# Tuning a minibinder against a universal stress protein

The surface that this binder covers, on a universal stress protein from Alphaproteobacteria, is made mostly of helices, with some loops and a short piece of strand. It presents aromatic and aliphatic side chains interspersed with acidic ones. The binder is a helical minibinder of 93 residues.

Target sequence: MYHNILVPVSFDPERDVTGPLKAARLLSAPGAKVTLLHVIEQVPAYAISYIPADFMEDTRRALQAELDGLAKTLPNAEGQLVEGHSGRTILDWAEQNGPDLIILASHRPSMQDLIWGSTSGHVVRHAACAVHVLR

Starting binder sequence: SKYLSEEDLKKFKDIANILKNFYYMVKKDKGKLREILKTFLKLLKKLYEGKDIDVEEISKNGSVDEYVELVKKYVKNPEEAKGYIKILKQFRN

Predicted starting complex, target first:
């Protein structure tokens, strides 16, 4: 069905990661590439000095290892970390890399959804390719 | 769901991003928990005028429940306070 699938993933404990991975597996054409993308939200400049020096490096290492583990559950997948604003970064990646499908996790309530609004709403409105939203 | 002021939303969003960015690392290494909670105390003191907060004392000895009580004391907006409390309780594991 699809040949270049983007799956934005969140490691918020209230978010389901297994559903989107299953959808990617089921919707993949033979030889399809799957990219698991995690967006690290930028830390505001005034707050950087409050963060212990090793935390950013350790966090990136831990998240990359988790993404790599998830990618290994799919036949042709890789994990990528990007810093930025969640919905905008997803759209920028899609513009640059040309996925034919974006799979978005279910809209279960989380503090991130309450504070920033829905990332999936922004992606659905502006994506140039098919979007699959899990409920 | 009450509307947050633009200033309050920015404060909450900044602090919440910091806590969320490091949640996964703290989950893997519980020794880091006190360091991120100390960061939270400094931000609470700075952004919510919590002049009674002894960051060094609380960061050494405080339980997550004590951080929750400080949020209740200094964060006047109920939705904002509820948000911080929910995030803080995720660290109790």
């Amino acid at each position: 069905m699809y040949h270049n699938i983007l799956v934005p993933v969140s490691f918020d404990p209230e978010r389901d990661v297994t559903g989107p991975l299953k959808a990617a597996r089921l919707l993949s054409a033979p030889g399809a590439k799957v990219t698991l993308l995690h967006v690290i939200e930028q830390v505001p400049a005034y707050a950087i000095s409050y963060i212990p020096a090793d935390f950013m490096e350790d966090t990136r290492r831990a998240l990359q290892a988790e993404l790599d583990g998830l990618a290994k559950t799919l036949p042709n997948a890789e994990g990528q970390l990007v810093e930025g604003h969640s919905g905008r970064t997803i759209l920028d990646w899609a513009e640059q890399n040309g996925p034919d499908l974006i799979i978005l996790a279910s809209h279960r309530p989380s503090m991130q959804d309450l504070i920033w609004g829905s990332t999936s709403g922004h992606v659905v409105r502006h994506a140039a390719c098919a979007v699959h939203v899990l409920r | 769901s009450k509307y947050l002021s633009e200033e309050d939303l920015k404060k909450f969003k900044d602090i919440a991003n910091i806590l969320k960015n490091f949640y996964y690392m703290v989950k893997k290494d519980k020794g880091k928990l006190r360091e991120i909670l100390k960061t939270f105390l400094k931000l609470l003191k700075k952004l919510y005028e919590g002049k009674d907060i002894d960051v060094e004392e609380i960061s050494k000895n405080g339980s997550v429940d004590e951080y929750v009580e400080l949020v209740k004391k200094y964060v006047k907006n109920p939705e904002e306070a509820k948000g911080y409390i929910k995030i803080l309780k995720q660290f109790r594991n």

All structures and effects on binding here are computed, not measured, and reflect how a predictive model judges the interface. Each trial mutates the running best, initially the starting design, and only improvements are carried forward. Target residues are always identified as such; all others belong to the binder.

## Trial 1: F12I

Q: F12, in helix 1, rests against target M111 and I115. Which direction does predicted binding move with F12I?

A: Sharply downward. The model no longer places the binder with confidence. Isoleucine is still hydrophobic, so the ring's reach and breadth are probably what is missed.

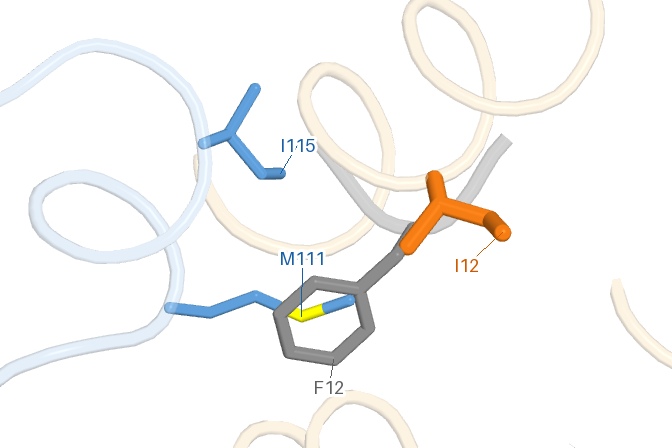
F12I beside target M111 and I115, with the old side chain gray, the new one orange and target residues blue. Each close-up shows one of several predicted models, with close polar atoms joined by dashes; the description keeps to bonds found in a majority of the models.

## Trial 2: F22L

Q: F22, in helix 1, nestles among target I51, F55, M56 and T59. Compare the F22L variant with the running best: which is predicted to bind more tightly?

A: The running best, by far. The variant has no reliable bound arrangement. Leucine may be too small to fill this largely nonpolar patch.

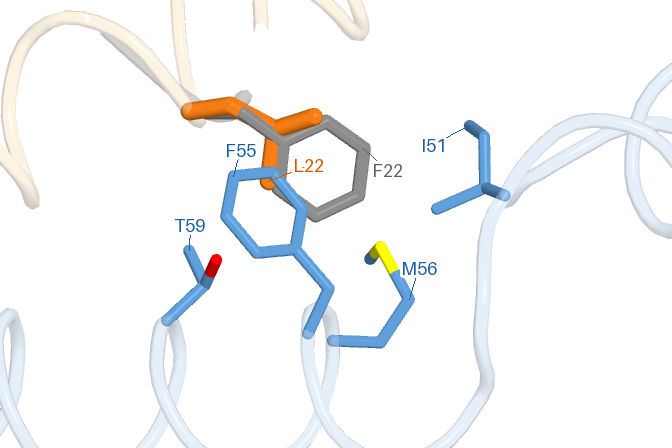
F22L with target I51, F55, M56 and T59.

## Trial 3: I87S

Q: I87, in helix 5, makes no consistent contact with the target. Does I87S favour predicted binding or disfavour it?

A: It disfavours it, and the binder's placement becomes uncertain. Direct contacts do not explain this, though a small polar serine might loosen the binder's own packing.

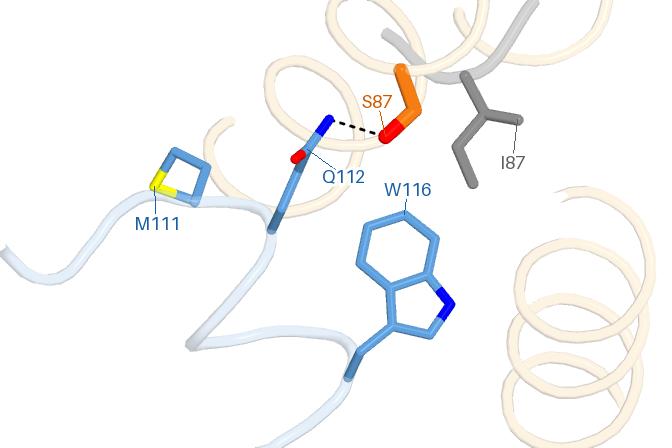
I87S with target M111, Q112 and W116.

## Trial 4: I18W

Q: I18, in helix 1, leans on target V43. Would the I18W variant be expected to bind more weakly than the running best, or more strongly?

A: Much more weakly, most likely. No dependable complex emerges, perhaps because the bulky indole cannot fit where isoleucine sits.

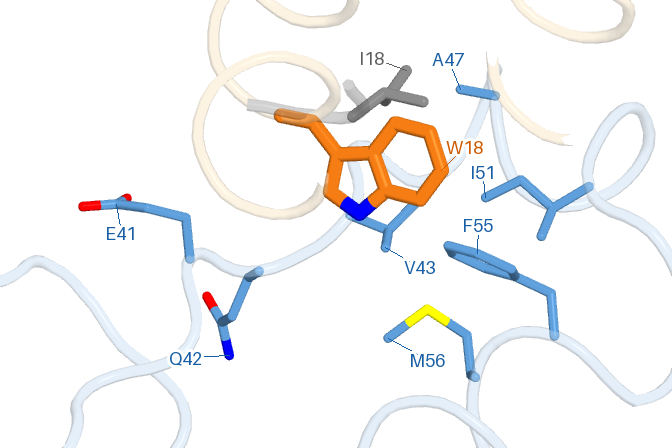
I18W amid target residues including V43, A47, I51 and F55.

## Trial 5: T39V+Q90K

Q: T39, in helix 2, lies against target Y50 and hydrogen-bonds to its backbone, while Q90, in helix 5, touches target P13. Which way does modelled binding move with T39V+Q90K?

A: Nowhere; it stays about flat, and the pair is not kept. V39 gives up the hydrogen bond but touches target Y50 and I51. K90 forms a salt bridge with target E14, while K20 loses its bridge to target D12. These gains and losses may cancel.

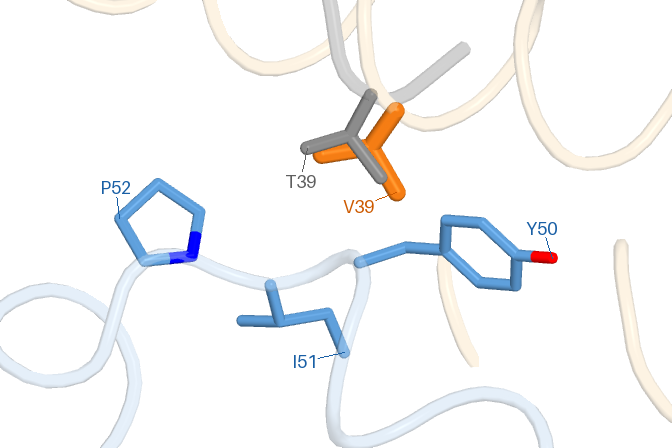
T39V with target Y50, I51 and P52.

## Trial 6: K28P

Q: K28, in a loop, just grazes target E66. Between the K28P variant and the running best, which has the tighter computed binding?

A: The running best, by a wide margin. The variant cannot be positioned reliably. Proline restricts the backbone and may distort the turn between helices 1 and 2.

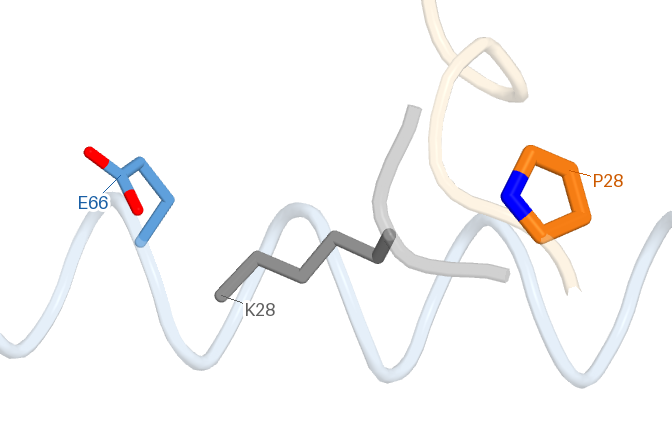
K28P with target E66, the variant laid onto the earlier design's pose.

## Trial 7: L9K+M25A

Q: In helix 1, L9 has no lasting target contact, whereas M25 meets target F55 and D58. Is L9K+M25A predicted to favour binding or disfavour it?

A: To disfavour it. The model settles on no convincing complex. Alanine may leave a gap beside target F55, but this trial cannot separate the two mutations.

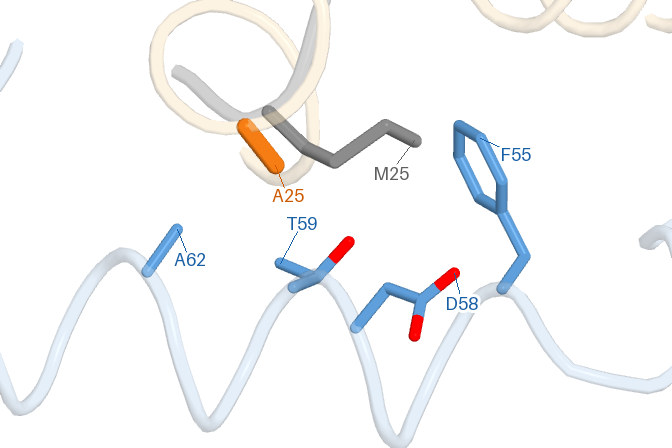
M25A with target F55, D58, T59 and A62.

## Trial 8: M25S+T39I

Q: M25 contacts target F55 and D58 from helix 1, and T39 hydrogen-bonds to the backbone of target Y50 from helix 2. Would M25S+T39I make predicted binding weaker or stronger?

A: Far weaker, most likely, with the binder's position left in doubt. Serine removes nonpolar bulk and isoleucine removes a hydroxyl; either or both could be responsible.

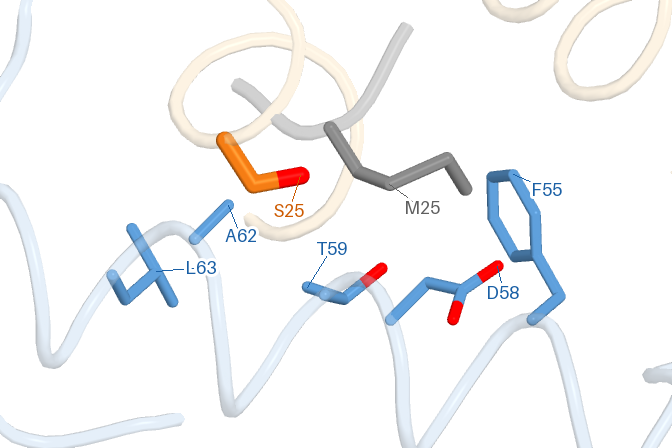
M25S with target F55, D58, T59, A62 and L63.

## Trial 9: D14L

Q: D14, in helix 1, sits against target P44 and Y46 and hydrogen-bonds to the latter. In which direction does D14L move computed binding?

A: Downward, and no trustworthy bound structure results. Leucine's side chain cannot accept a hydrogen bond, which plausibly accounts for the decline.

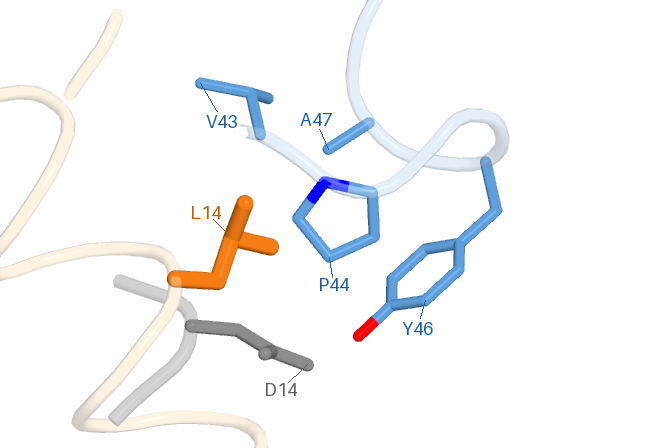
D14L with target V43, P44, Y46 and A47.

## Trial 10: N21Q+F22T

Q: In helix 1, N21 hydrogen-bonds to the backbone of target E41, and F22 contacts target I51, F55, M56 and T59. Which is modelled to bind more tightly, N21Q+F22T or the running best?

A: The running best, by a long way. The variant's placement is unresolved. Losing the ring is a likely cause, given trial 2, although the longer glutamine could also upset the hydrogen bond.

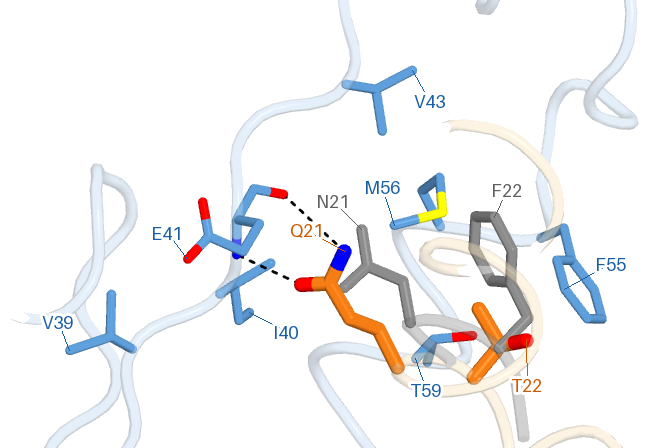
N21Q+F22T with target residues including E41, F55, M56 and T59.

## Trial 11: L9K+M25I

Q: In helix 1, L9 lacks a regular target partner, and M25 lies against target F55 and D58. Does L9K+M25I favour modelled binding or disfavour it?

A: It favours it, and this variant becomes the running best. K9 makes no consistent contact, while I25 keeps both partners and adds target T59. Trial 7 differs only in having alanine at 25, so isoleucine is the better of those two, probably because it fills more space. The gain over the starting design still belongs to the pair.

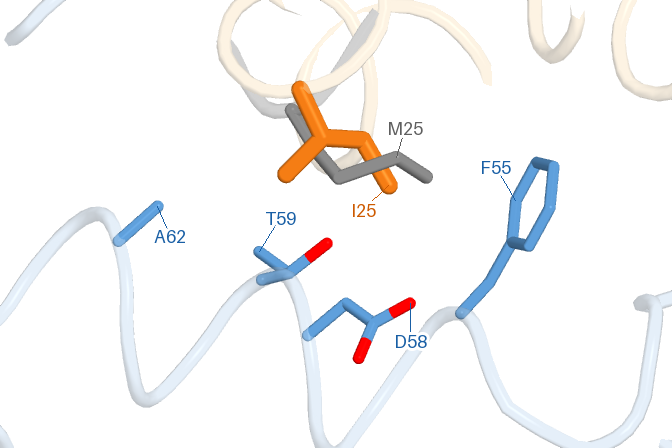
M25I with target F55, D58, T59 and A62.

## Trial 12: I87T+Q90Y

Q: In helix 5 of the running best, I87 brushes target Q112 and Q90 hydrogen-bonds to target E14. Would I87T+Q90Y be expected to weaken binding or strengthen it?

A: Weaken it greatly, most likely. T87 touches target M111, and Y90 contacts target P13 and E14, retaining the hydrogen bond. However, F12 leaves target I115 and Y24 loses its hydrogen bond to target E66. As in trial 3, a polar residue at 87 may disturb the binder's packing, but Y90 could also contribute.

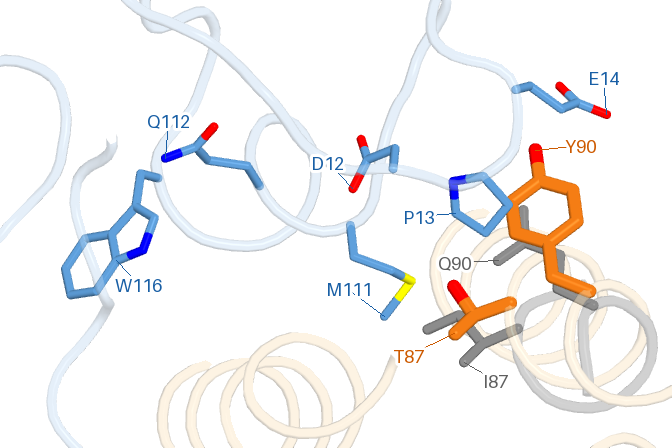
I87T+Q90Y with target residues including P13, E14, M111 and Q112.

## Trial 13: F12I+K32L

Q: F12, in helix 1, touches target I115. K32, in helix 2, lies along target F55 and forms a salt bridge with target D58. Where does predicted binding go with F12I+K32L?

A: Steeply downward. I12 has no stable contact, and L32 meets target P52 and F55 without the salt bridge. The binder shifts, gaining contacts such as K11 with target Y46 but pulling I18 off target V43 and I51. F12I was damaging alone in trial 1, so K32L need not be the cause.

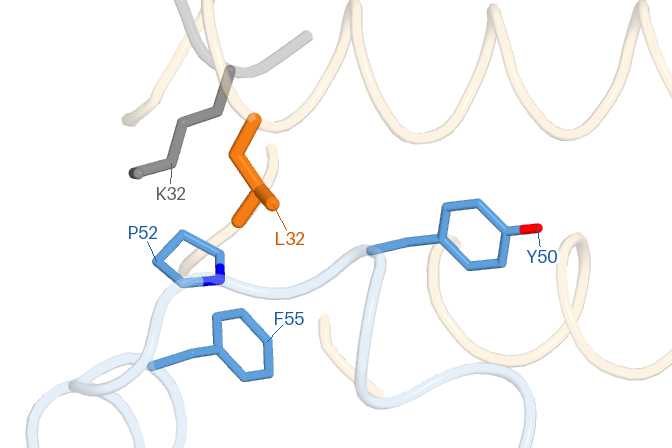
K32L with target Y50, P52 and F55, the old binder laid onto the new pose.

## Trial 14: E80L

Q: E80, in helix 5, has no persistent target contact. Compare the E80L variant with the running best: which is predicted to hold the target more tightly?

A: The E80L variant, which becomes the running best. L80 only skims target I115, but K9 now packs against that residue, while I18 loses target I51. Replacing a charge with a nonpolar side chain may help the binder settle around this hydrophobic spot.

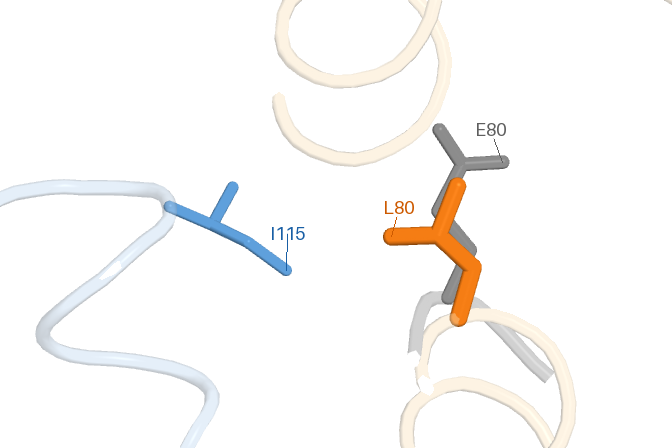
E80L with target I115.

## Trial 15: Y23D+L80P

Q: Y23, in helix 1, rests on target P13, and L80, in helix 5, lightly touches target I115. Does Y23D+L80P favour computed binding or disfavour it?

A: It strongly disfavours it. Neither new residue keeps a regular contact, K9 loses target I115, and F12 and K13 lose target W116. Aspartate lacks a ring to lay on target P13, and proline may disrupt helix 5; their separate costs are unknown.

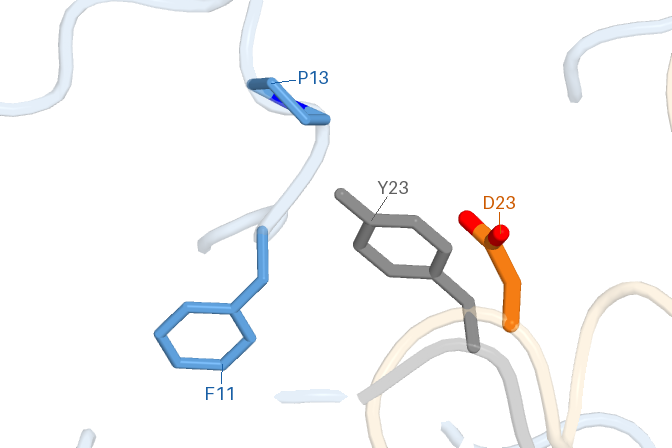
Y23D with target F11 and P13.

## Trial 16: F22Q

Q: F22, in helix 1, still sits among target I51, F55, M56 and T59. Would the F22Q variant's predicted binding be weaker than the running best's, or stronger?

A: Weaker, most likely. Q22 keeps target F55 and hydrogen-bonds to target T59, but loses target I51 and M56. The polar bond apparently cannot repay the loss of the ring's broad packing.

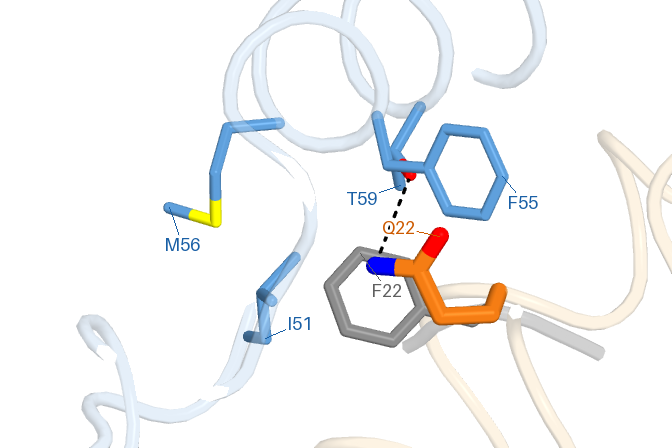
F22Q with target I51, F55, M56 and T59.

## Trial 17: K42I+L43F

Q: K42 and L43, in helix 2, both press against target Y50. Which direction does modelled binding take with K42I+L43F?

A: Downward. Both new residues still touch target Y50, and F43 adds target A47, so local contacts do not explain the drop. Farther away, K28 loses a salt bridge that it makes with target E66 in the running best, which may contribute.

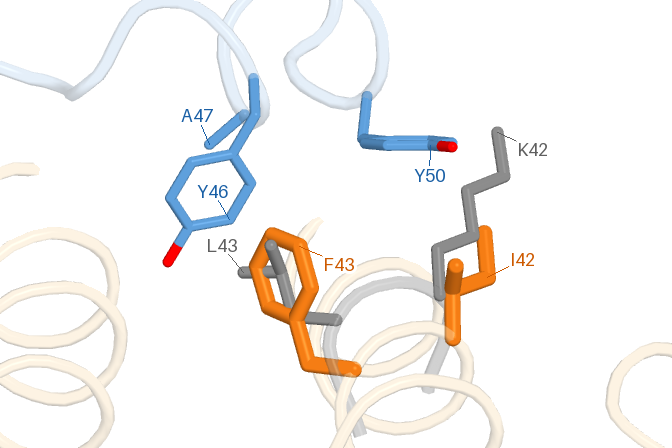
K42I+L43F with target Y46, A47 and Y50.

## Trial 18: I36L

Q: I36, in helix 2, contacts target F55. Of the I36L variant and the running best, which is expected to bind more tightly?

A: The I36L variant, and it is carried forward. L36 still touches target F55, now joined by V26, and F12 reaches target M111. A16 loses target W116, and K28 loses its bridge to target E66. Moving the side chain's branch point may let the helices fit more closely around target F55.

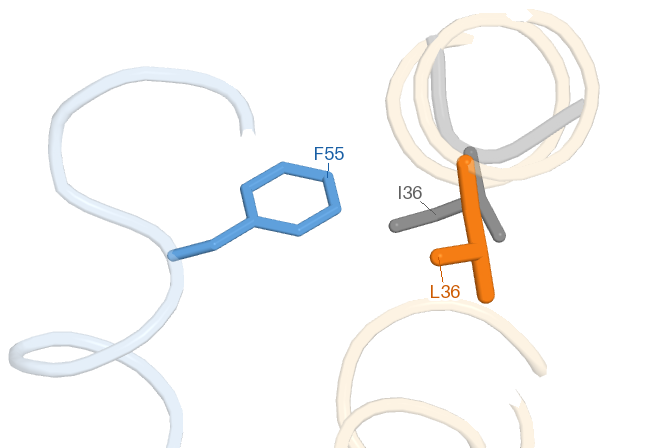
I36L with target F55.

## Trial 19: K32N

Q: K32, in helix 2, lies on target F55 and pairs with the charge of target D58. Does K32N favour predicted binding or disfavour it?

A: Neither, it seems, so the running best stays. N32 keeps target F55 without the salt bridge. L4 gains target I115, while V26 loses target F55 and E35 loses target P52. The bridge appears dispensable here.

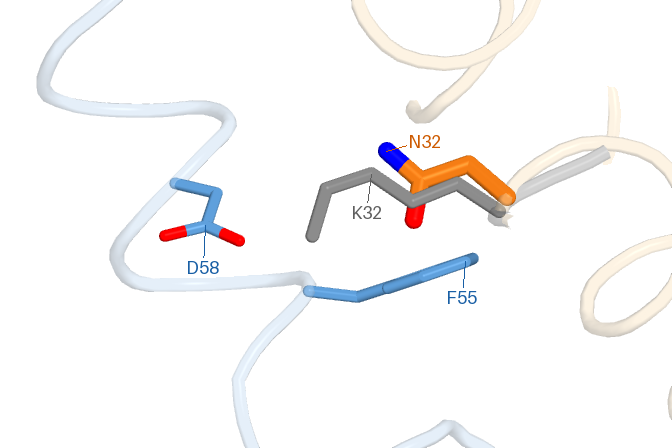
K32N with target F55 and D58.

## The resulting design

The overall best design is L9K+M25I+I36L+E80L. Its interface is modelled with confidence, and its predicted binding is far better than that of the starting design.

Final binder sequence: SKYLSEEDKKKFKDIANILKNFYYIVKKDKGKLRELLKTFLKLLKKLYEGKDIDVEEISKNGSVDEYVELVKKYVKNPELAKGYIKILKQFRN

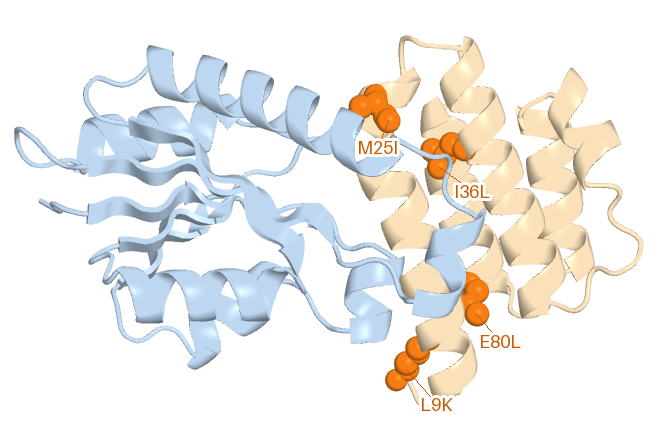
The whole final complex, with the target pale blue, the binder pale orange and the side chains changed by L9K+M25I+I36L+E80L as orange spheres.

## What this target wants from a binder

The predictions favour close nonpolar packing on two target patches. Around target F55, they favour an aromatic F22, supported by aliphatic I25 and L36. On target M111, I115 and W116, they favour an aromatic F12, with leucine rather than glutamate at nearby position 80. K9 also touches this patch, though its own contribution is never isolated.

Elsewhere, the predictions favour a moderately sized I18 against target V43 and a hydrogen-bonding D14 beside target Y46. The final model also retains hydrogen bonds from N21, Y24 and T39, the packing of Y23 on target P13, and that of helix 2 on target Y50, although none is tested alone.

They argue against replacing either phenylalanine with the smaller or polar residues tried, crowding position 18, shrinking position 25, making position 87 polar, or putting proline in the loop at 28. Added contacts and salt bridges do not reliably improve predicted binding, so each mutation is best judged by its effect on the whole interface.